The binder covers a helical surface of a COMM domain-containing protein from Phasmatodea (stick and leaf insects), where hydrophobic side chains lie among charged and polar ones. It is a nanobody, numbered sequentially along its chain. All complexes described here are models, and the binding outcomes are predicted from them rather than measured.

Target sequence, possibly a single domain: MPNKSLESISNALTSEQVFLEFLNRCIDEICGRKGPAYEVFKSSANWSLEEFKEFTKSIKIFFYEAVTKHWHKDELLENLDDLESSRQQLVLECLKIRKDEINVALQRDTCAISGPVLEDFDWSLKWVMGSSKLSSLREPLLTVDFHTSQGREKPTSISSETKPKINTVSLELDKQELKTLVSALQKAQDVLTSWQS

Starting binder: QVQLVESGGGLVQAGGSLRLSCAASESIRVFQYMGWFRQAPGPEREFVATINGLGSRTYYRNSVKGRFTISRDNAKNTVYLQMNNMKPEDTAVYYCAAVFSGPYDDPEYFNYWGQGTQVTVSS

Structure prediction before any mutation:
Amino acid sequence: MPNKSLESISNALTSEQVFLEFLNRCIDEICGRKGPAYEVFKSSANWSLEEFKEFTKSIKIFFYEAVTKHWHKDELLENLDDLESSRQQLVLECLKIRKDEINVALQRDTCAISGPVLEDFDWSLKWVMGSSKLSSLREPLLTVDFHTSQGREKPTSISSETKPKINTVSLELDKQELKTLVSALQKAQDVLTSWQS
Amino acid sequence: QVQLVESGGGLVQAGGSLRLSCAASESIRVFQYMGWFRQAPGPEREFVATINGLGSRTYYRNSVKGRFTISRDNAKNTVYLQMNNMKPEDTAVYYCAAVFSGPYDDPEYFNYWGQGTQVTVSS
């Protein structure tokens, strides 16, 4: 079914520039940045605060569903059928350019609920003498530093932009422990891939 | 994902002119602002000029008003900076940048950046 809230928003925001700004601000909010401000759009659209909240929510749901349900162009156009062609193009361009950003943000929200997020890692290899101190007992050890952040604030908190604290978790692994870690990560990746497909 | 590629930088004598171009890999209509920042020796990128997404408004740093002109060609997904009557203080690395939403002159808000092009004004 066409999204009637999108038609209402398009009609109220008669300037394409203002319509585009509203779309981008709604996507920004999905992505954890500052969303649209009522005071900015109040005069352009003559919306009540309740209408503004409803329309903002409707746009966010549209982009959320388009991305998570992997809508094809035909499905997108079906949901935009009540919009003028120029407005349809603006929505499609926003989605095309920002789709990957939305996906990353949704994945980060899921991970933040379950705990710290891995941002990056470093590794180094060193040689360690065995307890017998024989040169034939030199074993390679891998040091891996995981740089994690605490979960980011949800988009429901509009105003505060707090940089995440980076914590480092360091591990030393022998060859067998590394194989175990890689195998566990591969199994986890296989599970996630099956959920997304 | 949008890539921004600058061109047109180089060496120019004081009083001369250069034209910078920034080609985007995708439609530039989606950005609220697109334009140019510069970095002289020192830590900060300073605002030079931006143009809004549909081309109806332009913004300039006071020191370049009347000398620099920003324009865009949406069909080519390109933004231009015409720099006339250049002065030695204009010497910097010039960066193309784009923001989906935010202030027109605050580099912290800009989502995409080019790699930069050196502009040098000799006296």
């Amino acid at each position: 079914m066409p999204n009637k809230s999108l038609e209402s928003i398009s009609n109220a925001l008669t300037s394409e520039q203002v319509f585009l700004e509203f779309l981008n601000r709604c996507i920004d909010e999905i992505c954890g940045r500052k969303g649209p401000a009522y005071e900015v759009f109040k005069s352009s659209a003559n919306w009540s605060l309740e209408e503004f909240k409803e329309f903002t929510k409707s746009i966010k749901i549209f982009f959320y569903e388009a991305v998570t349900k992997h809508w094809h162009k035909d499905e997108l156009l079906e949901n935009l059928d009540d919009l003028e062609s120029s407005r349809q193009q603006l929505v499609l361009e926003c989605l095309k350019i920002r789709k990957d950003e939305i996906n990353v943000a949704l994945q980060r929200d899921t991970c933040a609920i379950s705990g710290p997020v891995l941002e990056d890692f470093d590794w180094s290899l060193k040689w360690v003498m065995g307890s017998s101190k024989l040169s034939s007992l030199r074993e390679p050890l891998l040091t891996v530093d995981f740089h994690t952040s605490q979960g980011r604030e949800k988009p429901t908190s509009i105003s505060s932009e707090t940089k995440p604290k980076i914590n480092t978790v360091s591990l030393e692994l022998d060859k067998q422990e590394l194989k175990t870690l890689v195998s566990a990560l591969q199994k986890a990746q296989d599970v996630l891939t099956s959920w997304q497909s | 994902q949008v890539q921004l590629v600058e061109s047109g930088g180089g060496l120019v004598q004081a009083g001369g002119s250069l034209r910078l171009s920034c080609a985007a890999s995708e439609s530039i209509r989606v950005f609220q602002y697109m334009g140019w920042f510069r970095q002289a020796p020192g830590p900060e990128r300073e605002f030079v000029a931006t143009i809004n997404g549909l081309g109806s408004r332009t913004y300039y740093r006071n020191s370049v008003k009347g000398r620099f002109t920003i324009s865009r060609d949406n069909a080519k997904n390109t933004v231009y900076l015409q720099m006339n009557n250049m002065k030695p203080e204009d010497t910097a690395v010039y960066y193309c940048a784009a923001v989906f939403s935010g202030p027109y002159d605050d580099p912290e808000y800009f989502n995409y950046w080019g790699q930069g092009t050196q502009v040098t004004v000799s006296s």

At the outset, the binder's CDR1 lies against target Glu21, Asn24, Glu93, Cys94, Lys96 and Ile97. CDR2 reaches target Glu16 and Gln17, while CDR3 rests on target Asn24, Arg25, Ile97 and Arg98. Every change below is in the binder.

## Variant 1: G53S + R57K

Neither Gly53 nor Arg57, both in CDR2, holds a steady contact with the target. The variant ranks better and becomes the working design. Ser53 grazes target Gln17 and Leu20, while Lys57 makes no lasting contact. Serine may steady the loop, but the two effects cannot be separated.

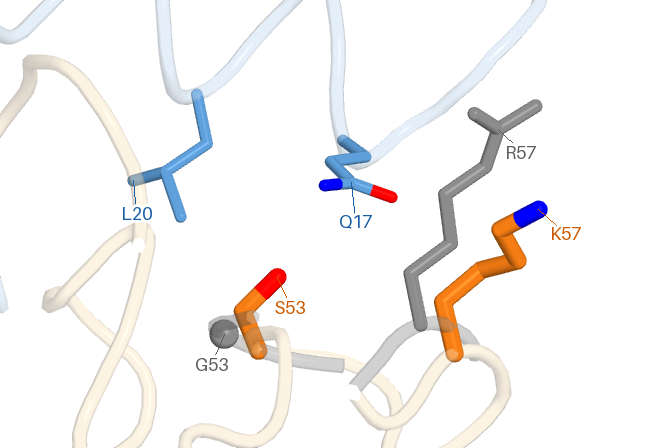
G53S + R57K near target Gln17 and Leu20, with old side chains gray, new ones orange and target residues blue. Throughout, dashed lines are the polar contacts of just the one model drawn; the text counts only contacts that most of the models share.

## Variant 2: S27L + R29A + S53N

In CDR1, Ser27 hydrogen-bonds to target Glu93 and Arg29 forms a salt bridge with it; Ser53 brushes target Gln17 and Leu20. This combination ranks far worse, with no reliable placement on the target. Leucine and alanine cannot supply those polar bonds, a plausible cause, though Asn53 may contribute.

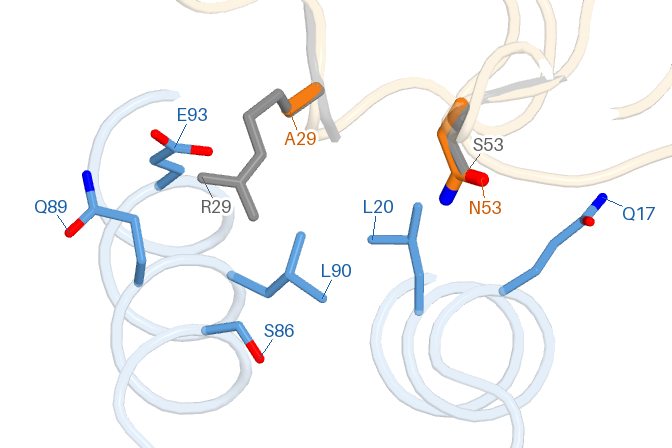
R29A and S53N, overlaid on the working design's pose, near target Gln17, Leu20, Leu90 and Glu93.

## Variant 3: N111K

Asn111 in CDR3 only just reaches target Arg33. Lysine here is expected to hurt binding. It finds no steady partner, perhaps because the arginine repels its positive charge.

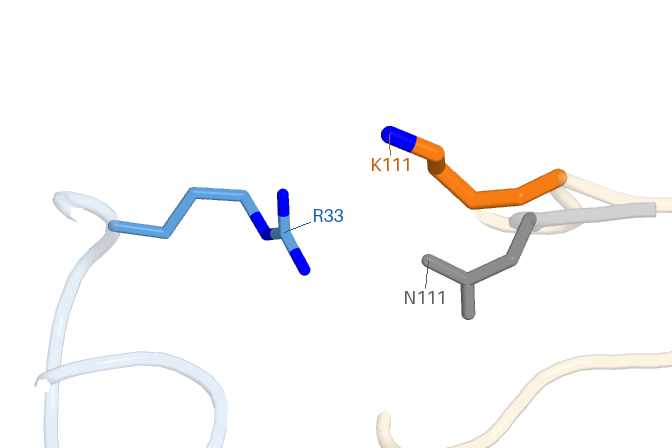
N111K beside target Arg33.

## Variant 4: Y104P

Tyr104, also in CDR3, has no persistent target contact. The proline variant is predicted to bind more weakly. Pro104 has none either, so contacts do not explain the result; the loop's shape may be affected.

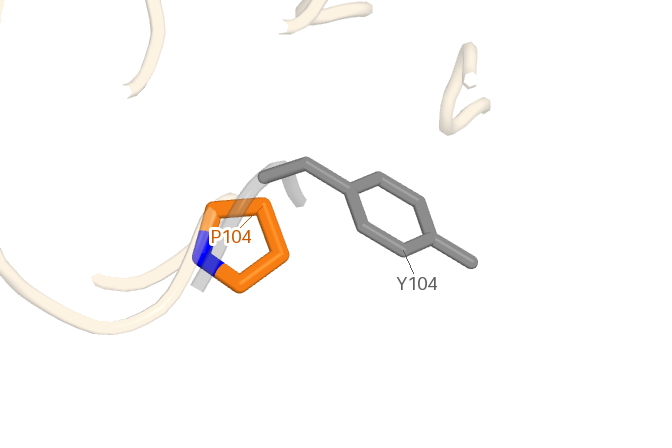
Y104P, with no target residue close enough to draw.

## Variant 5: F31L + S53T + S101T

Phe31 in CDR1 does not steadily touch the target, Ser53 skims target Gln17 and Leu20, and Ser101 in CDR3 packs against target Arg25. The variant ranks far worse, and its position on the target is uncertain. Branched threonines might crowd spaces that suit serine, or Phe31 might support its loop.

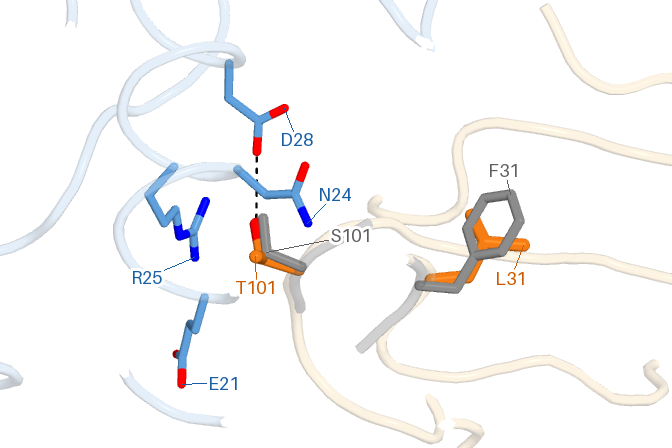
S101T and F31L near target Glu21, Asn24, Arg25 and Asp28.

## Variant 6: V30N + F100A

Val30 in CDR1 lies against target Glu93, Cys94 and Ile97, and Phe100 in CDR3 against target Asn24, Ile97 and Arg98. Both hydrogen-bond to that asparagine through the backbone. Predicted binding is much weaker, and the model yields no trustworthy complex. Making one side chain polar and truncating the other probably strips the hydrophobic cover from target Ile97.

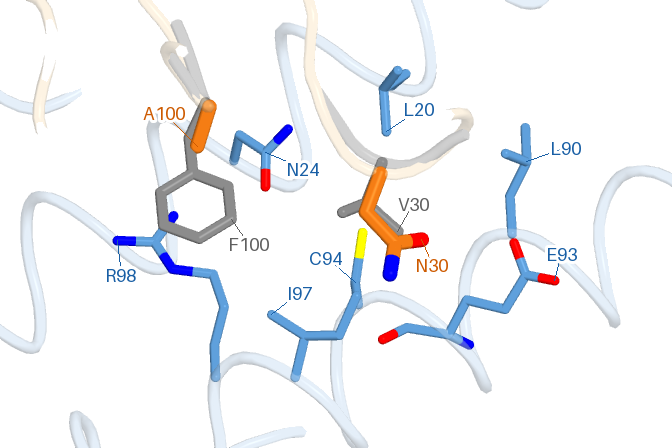
V30N + F100A, overlaid on the working design's pose, near target Asn24, Cys94, Ile97 and Arg98.

## Variant 7: Q32K

Gln32 in CDR1 lightly touches target Glu21. The lysine variant ranks worse. Yet Lys32 forms a salt bridge with that glutamate, and binder Glu26 gains packing against target Lys96. The charge pair may not repay the cost of shedding water and immobilizing a flexible side chain.

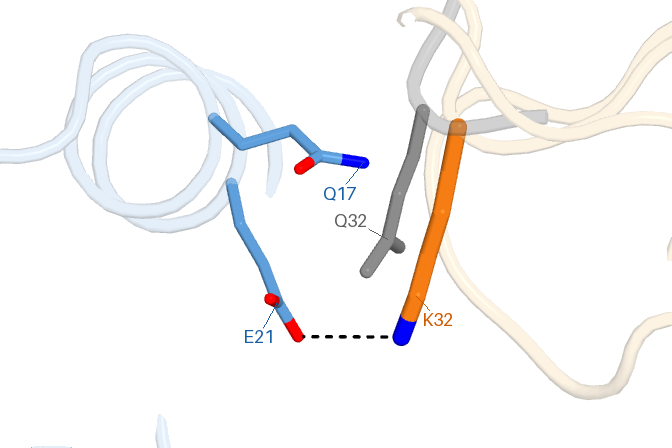
Q32K beside target Gln17 and Glu21.

## Variant 8: E26S + R29Q + F100M

Glu26 in CDR1 pairs with target Lys96 and rests on target Ile97. Arg29 pairs with target Glu93, and Phe100 sits against target Asn24, Ile97 and Arg98. Together the changes are expected to hurt greatly, and no dependable binding orientation emerges. The missing charges, the missing aromatic ring or both could be responsible.

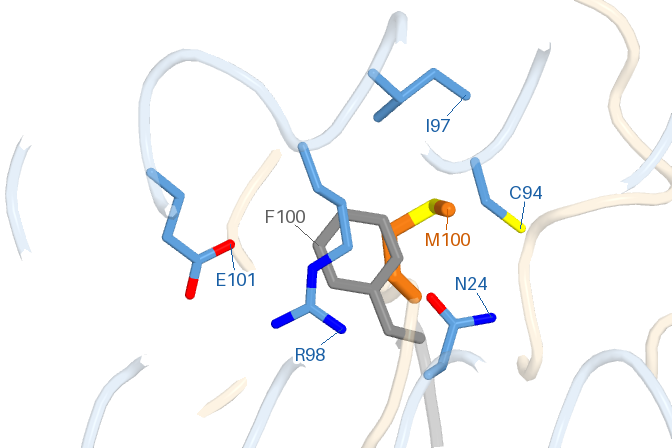
F100M near target Asn24, Ile97 and Arg98.

## Variant 9: R29T + N52Q + S53T

Arg29 makes its salt bridge to target Glu93, while Asn52 and Ser53 in CDR2 graze target Gln17, the serine also reaching target Leu20. The variant ranks far worse and cannot be placed with confidence. Losing the salt bridge is one candidate cause, and added bulk in CDR2 is another.

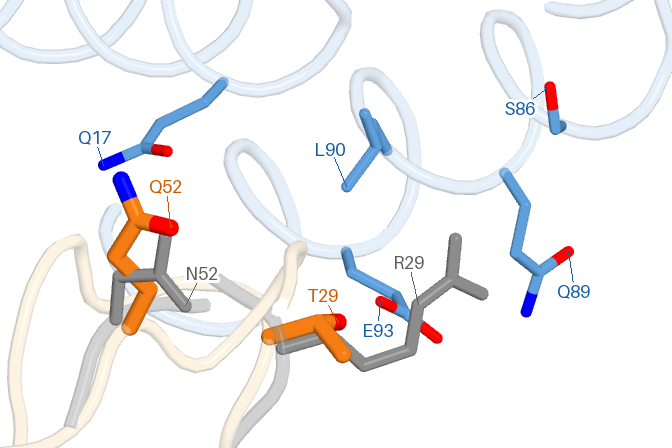
R29T and N52Q, overlaid on the working design's pose, near target Gln17, Leu90 and Glu93.

## Variant 10: Q32L + M34L + V99I

Gln32 has only slight contact with target Glu21; Met34 in CDR1 and Val99 in CDR3 have no steady target partner. The variant is predicted to bind more tightly, and all three changes enter the working design. Leu32 packs against target Gln17 and Glu21, and both it and Ser53 gain backbone hydrogen bonds to that glutamine. Leucine may suit the carbon portions of these polar side chains, although Leu34 and Ile99, still without steady target contact, could help from within.

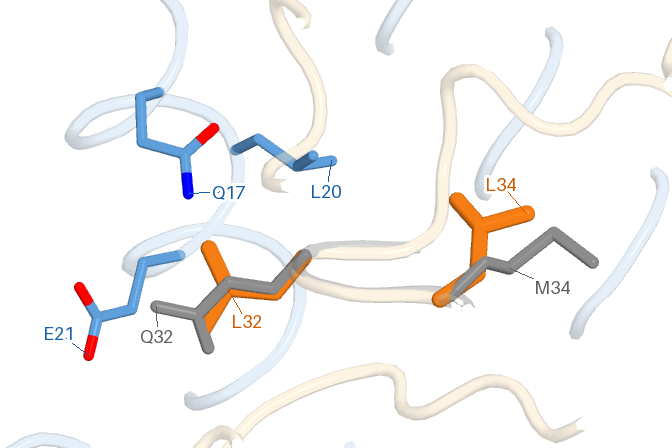
Q32L and M34L near target Gln17, Leu20 and Glu21.

## Variant 11: F31Y + S101N

In the working design, Phe31 brushes target Leu20, while Ser101 packs against target Arg25 and hydrogen-bonds to target Asp28. Much weaker binding is predicted, with no well-defined complex. Both replacements are larger, so either may be hard to accommodate.

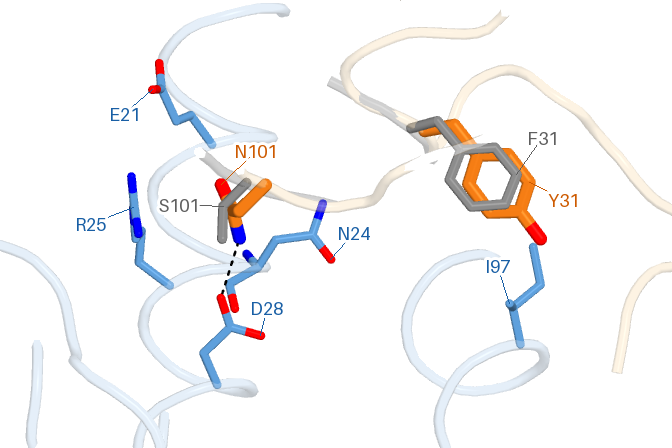
S101N and F31Y near target Glu21, Asn24, Arg25 and Asp28.

## Variant 12: R29P

Arg29 now bridges to target Glu16 and Glu93 and lies against target Leu90. This single change ranks far worse and leaves the binder's placement unresolved. Proline removes the positive charge and the long side chain, and it may also distort CDR1.

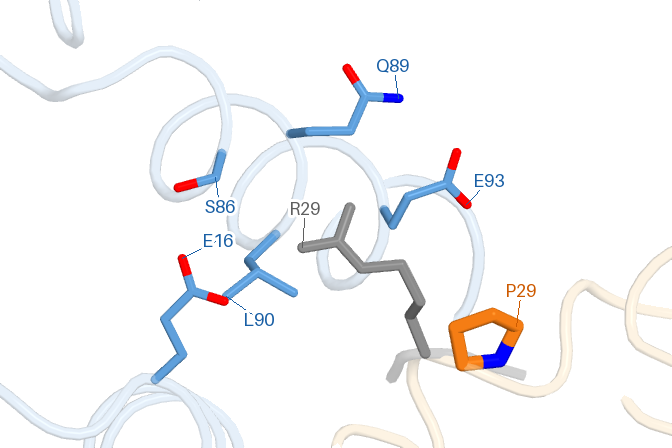
R29P, with target Glu16, Leu90 and Glu93.

## Variant 13: V30R + S101G

Val30 contacts target Asn24, Glu93, Cys94 and Ile97, and Ser101 contacts target Arg25 and Asp28. The pair is expected to hurt severely, and no convincing arrangement is found. Arginine is probably too large and polar for valine's place, while glycine lacks serine's hydroxyl.

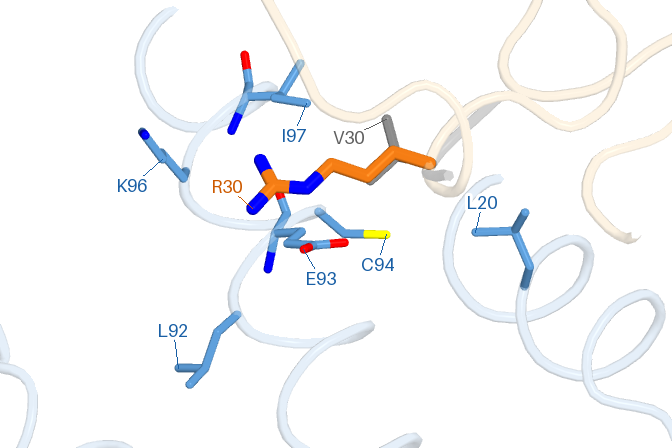
V30R, overlaid on the working design's pose, near target Glu93, Cys94 and Ile97.

## Variant 14: K57S

Lys57 has no lasting contact with the target. With serine, the design ranks worse. Ser57 has none either, but binder Ser53 loses its backbone hydrogen bond to target Gln17, suggesting an indirect effect on CDR2.

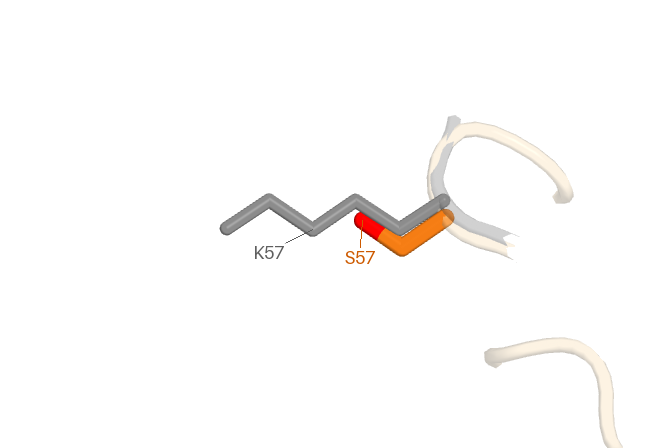
K57S, with no target residue near enough to show.

## Variant 15: N52P

Asn52 packs against target Gln17. The proline variant is predicted to bind much more tightly and becomes the working design. Pro52 itself only grazes that glutamine, and Ser53 loses its hydrogen bonds to it. However, binder Leu54 gains packing against target Glu16, Leu20 and Leu90. Proline probably holds CDR2 in a shape that seats this leucine better, outweighing the lost bonds.

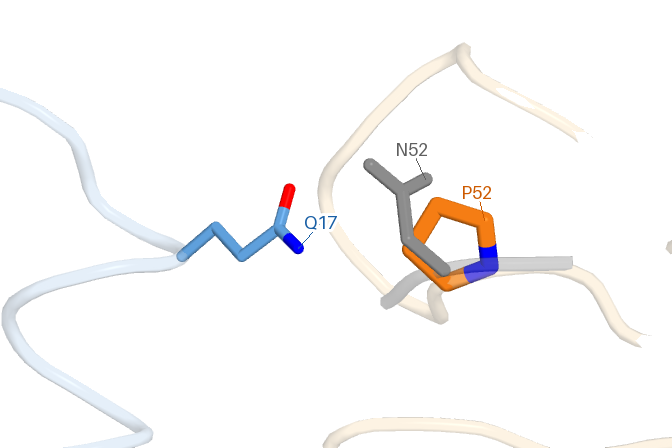
N52P beside target Gln17.

## Variant 16: F31G + L32Y

Phe31 lightly touches target Leu20, and Leu32 rests on target Gln17 and Glu21. The variant ranks far worse, with no credible position on the target. Glycine may loosen CDR1, or tyrosine may overfill leucine's space.

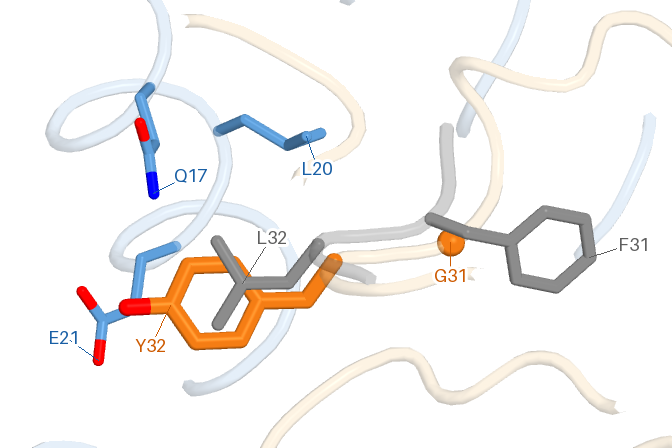
F31G + L32Y, overlaid on the working design's pose, near target Gln17, Leu20 and Glu21.

## Variant 17: L32Q + P52S + I99S

Leu32 packs against target Gln17 and Glu21, Pro52 skims target Gln17, and Ile99 has no steady target contact. These changes are predicted to weaken binding greatly. Gln32 keeps only the packing on target Glu21, Ser52 still grazes target Gln17, and Ser99 gains no partner. Reduced packing, a looser CDR2 and poorer internal support could each contribute.

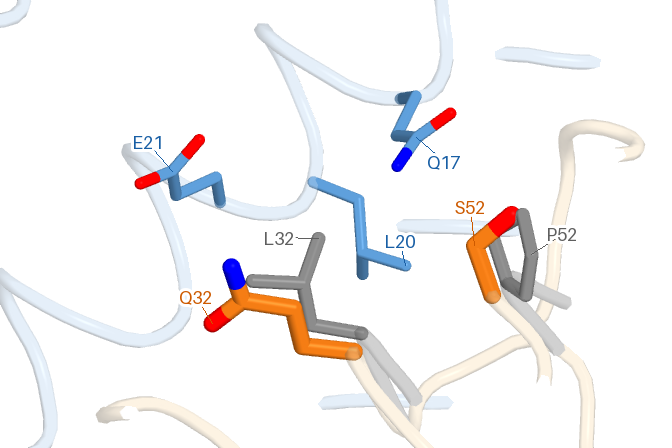
L32Q and P52S near target Gln17, Leu20 and Glu21.

## The final design and the target's preferences

The best design overall is variant 15, which carries Q32L + M34L + N52P + G53S + R57K + V99I. It ranks far better than the starting binder, and its interface is modeled with confidence.

Final binder: QVQLVESGGGLVQAGGSLRLSCAASESIRVFLYLGWFRQAPGPEREFVATIPSLGSKTYYRNSVKGRFTISRDNAKNTVYLQMNNMKPEDTAVYYCAAIFSGPYDDPEYFNYWGQGTQVTVSS

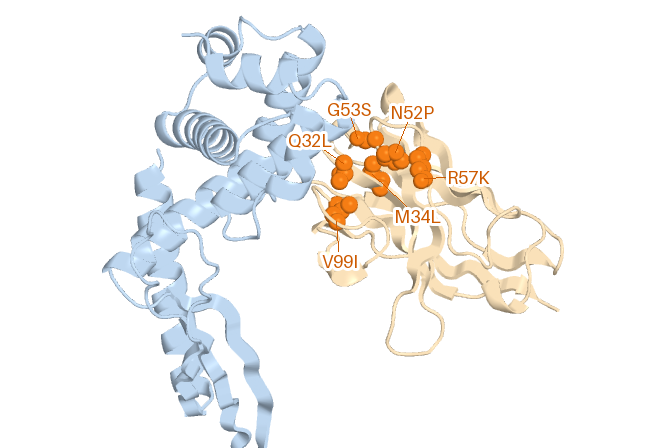
The whole final complex, with the target pale blue, the binder pale orange and side chains that differ from the start as orange spheres.

The predictions favor hydrophobic cover over target Ile97, supplied by binder Val30 and Phe100 with framework Val2 alongside, and backbone hydrogen bonds from positions 30 and 100 to target Asn24. Around this center they favor matched polar groups: binder Glu26 for target Lys96, binder Ser27 and Arg29 for target Glu93, and a small binder Ser101 for target Arg25 and Asp28. Of these positions, only 29 is tested alone, so the case for the others rests on contacts and combined changes.

Toward target Gln17, the models favor leucine at binder position 32 and proline at 52, with binder Leu54 reaching target Leu20 and Leu90. They disfavor lysine at 32 or 111, proline at 29 or 104, serine at 57, and combinations that replace Val30, Phe31, Phe100 or Ser101. On this surface, close packing and suitable loop shape appear to count for more than an added salt bridge.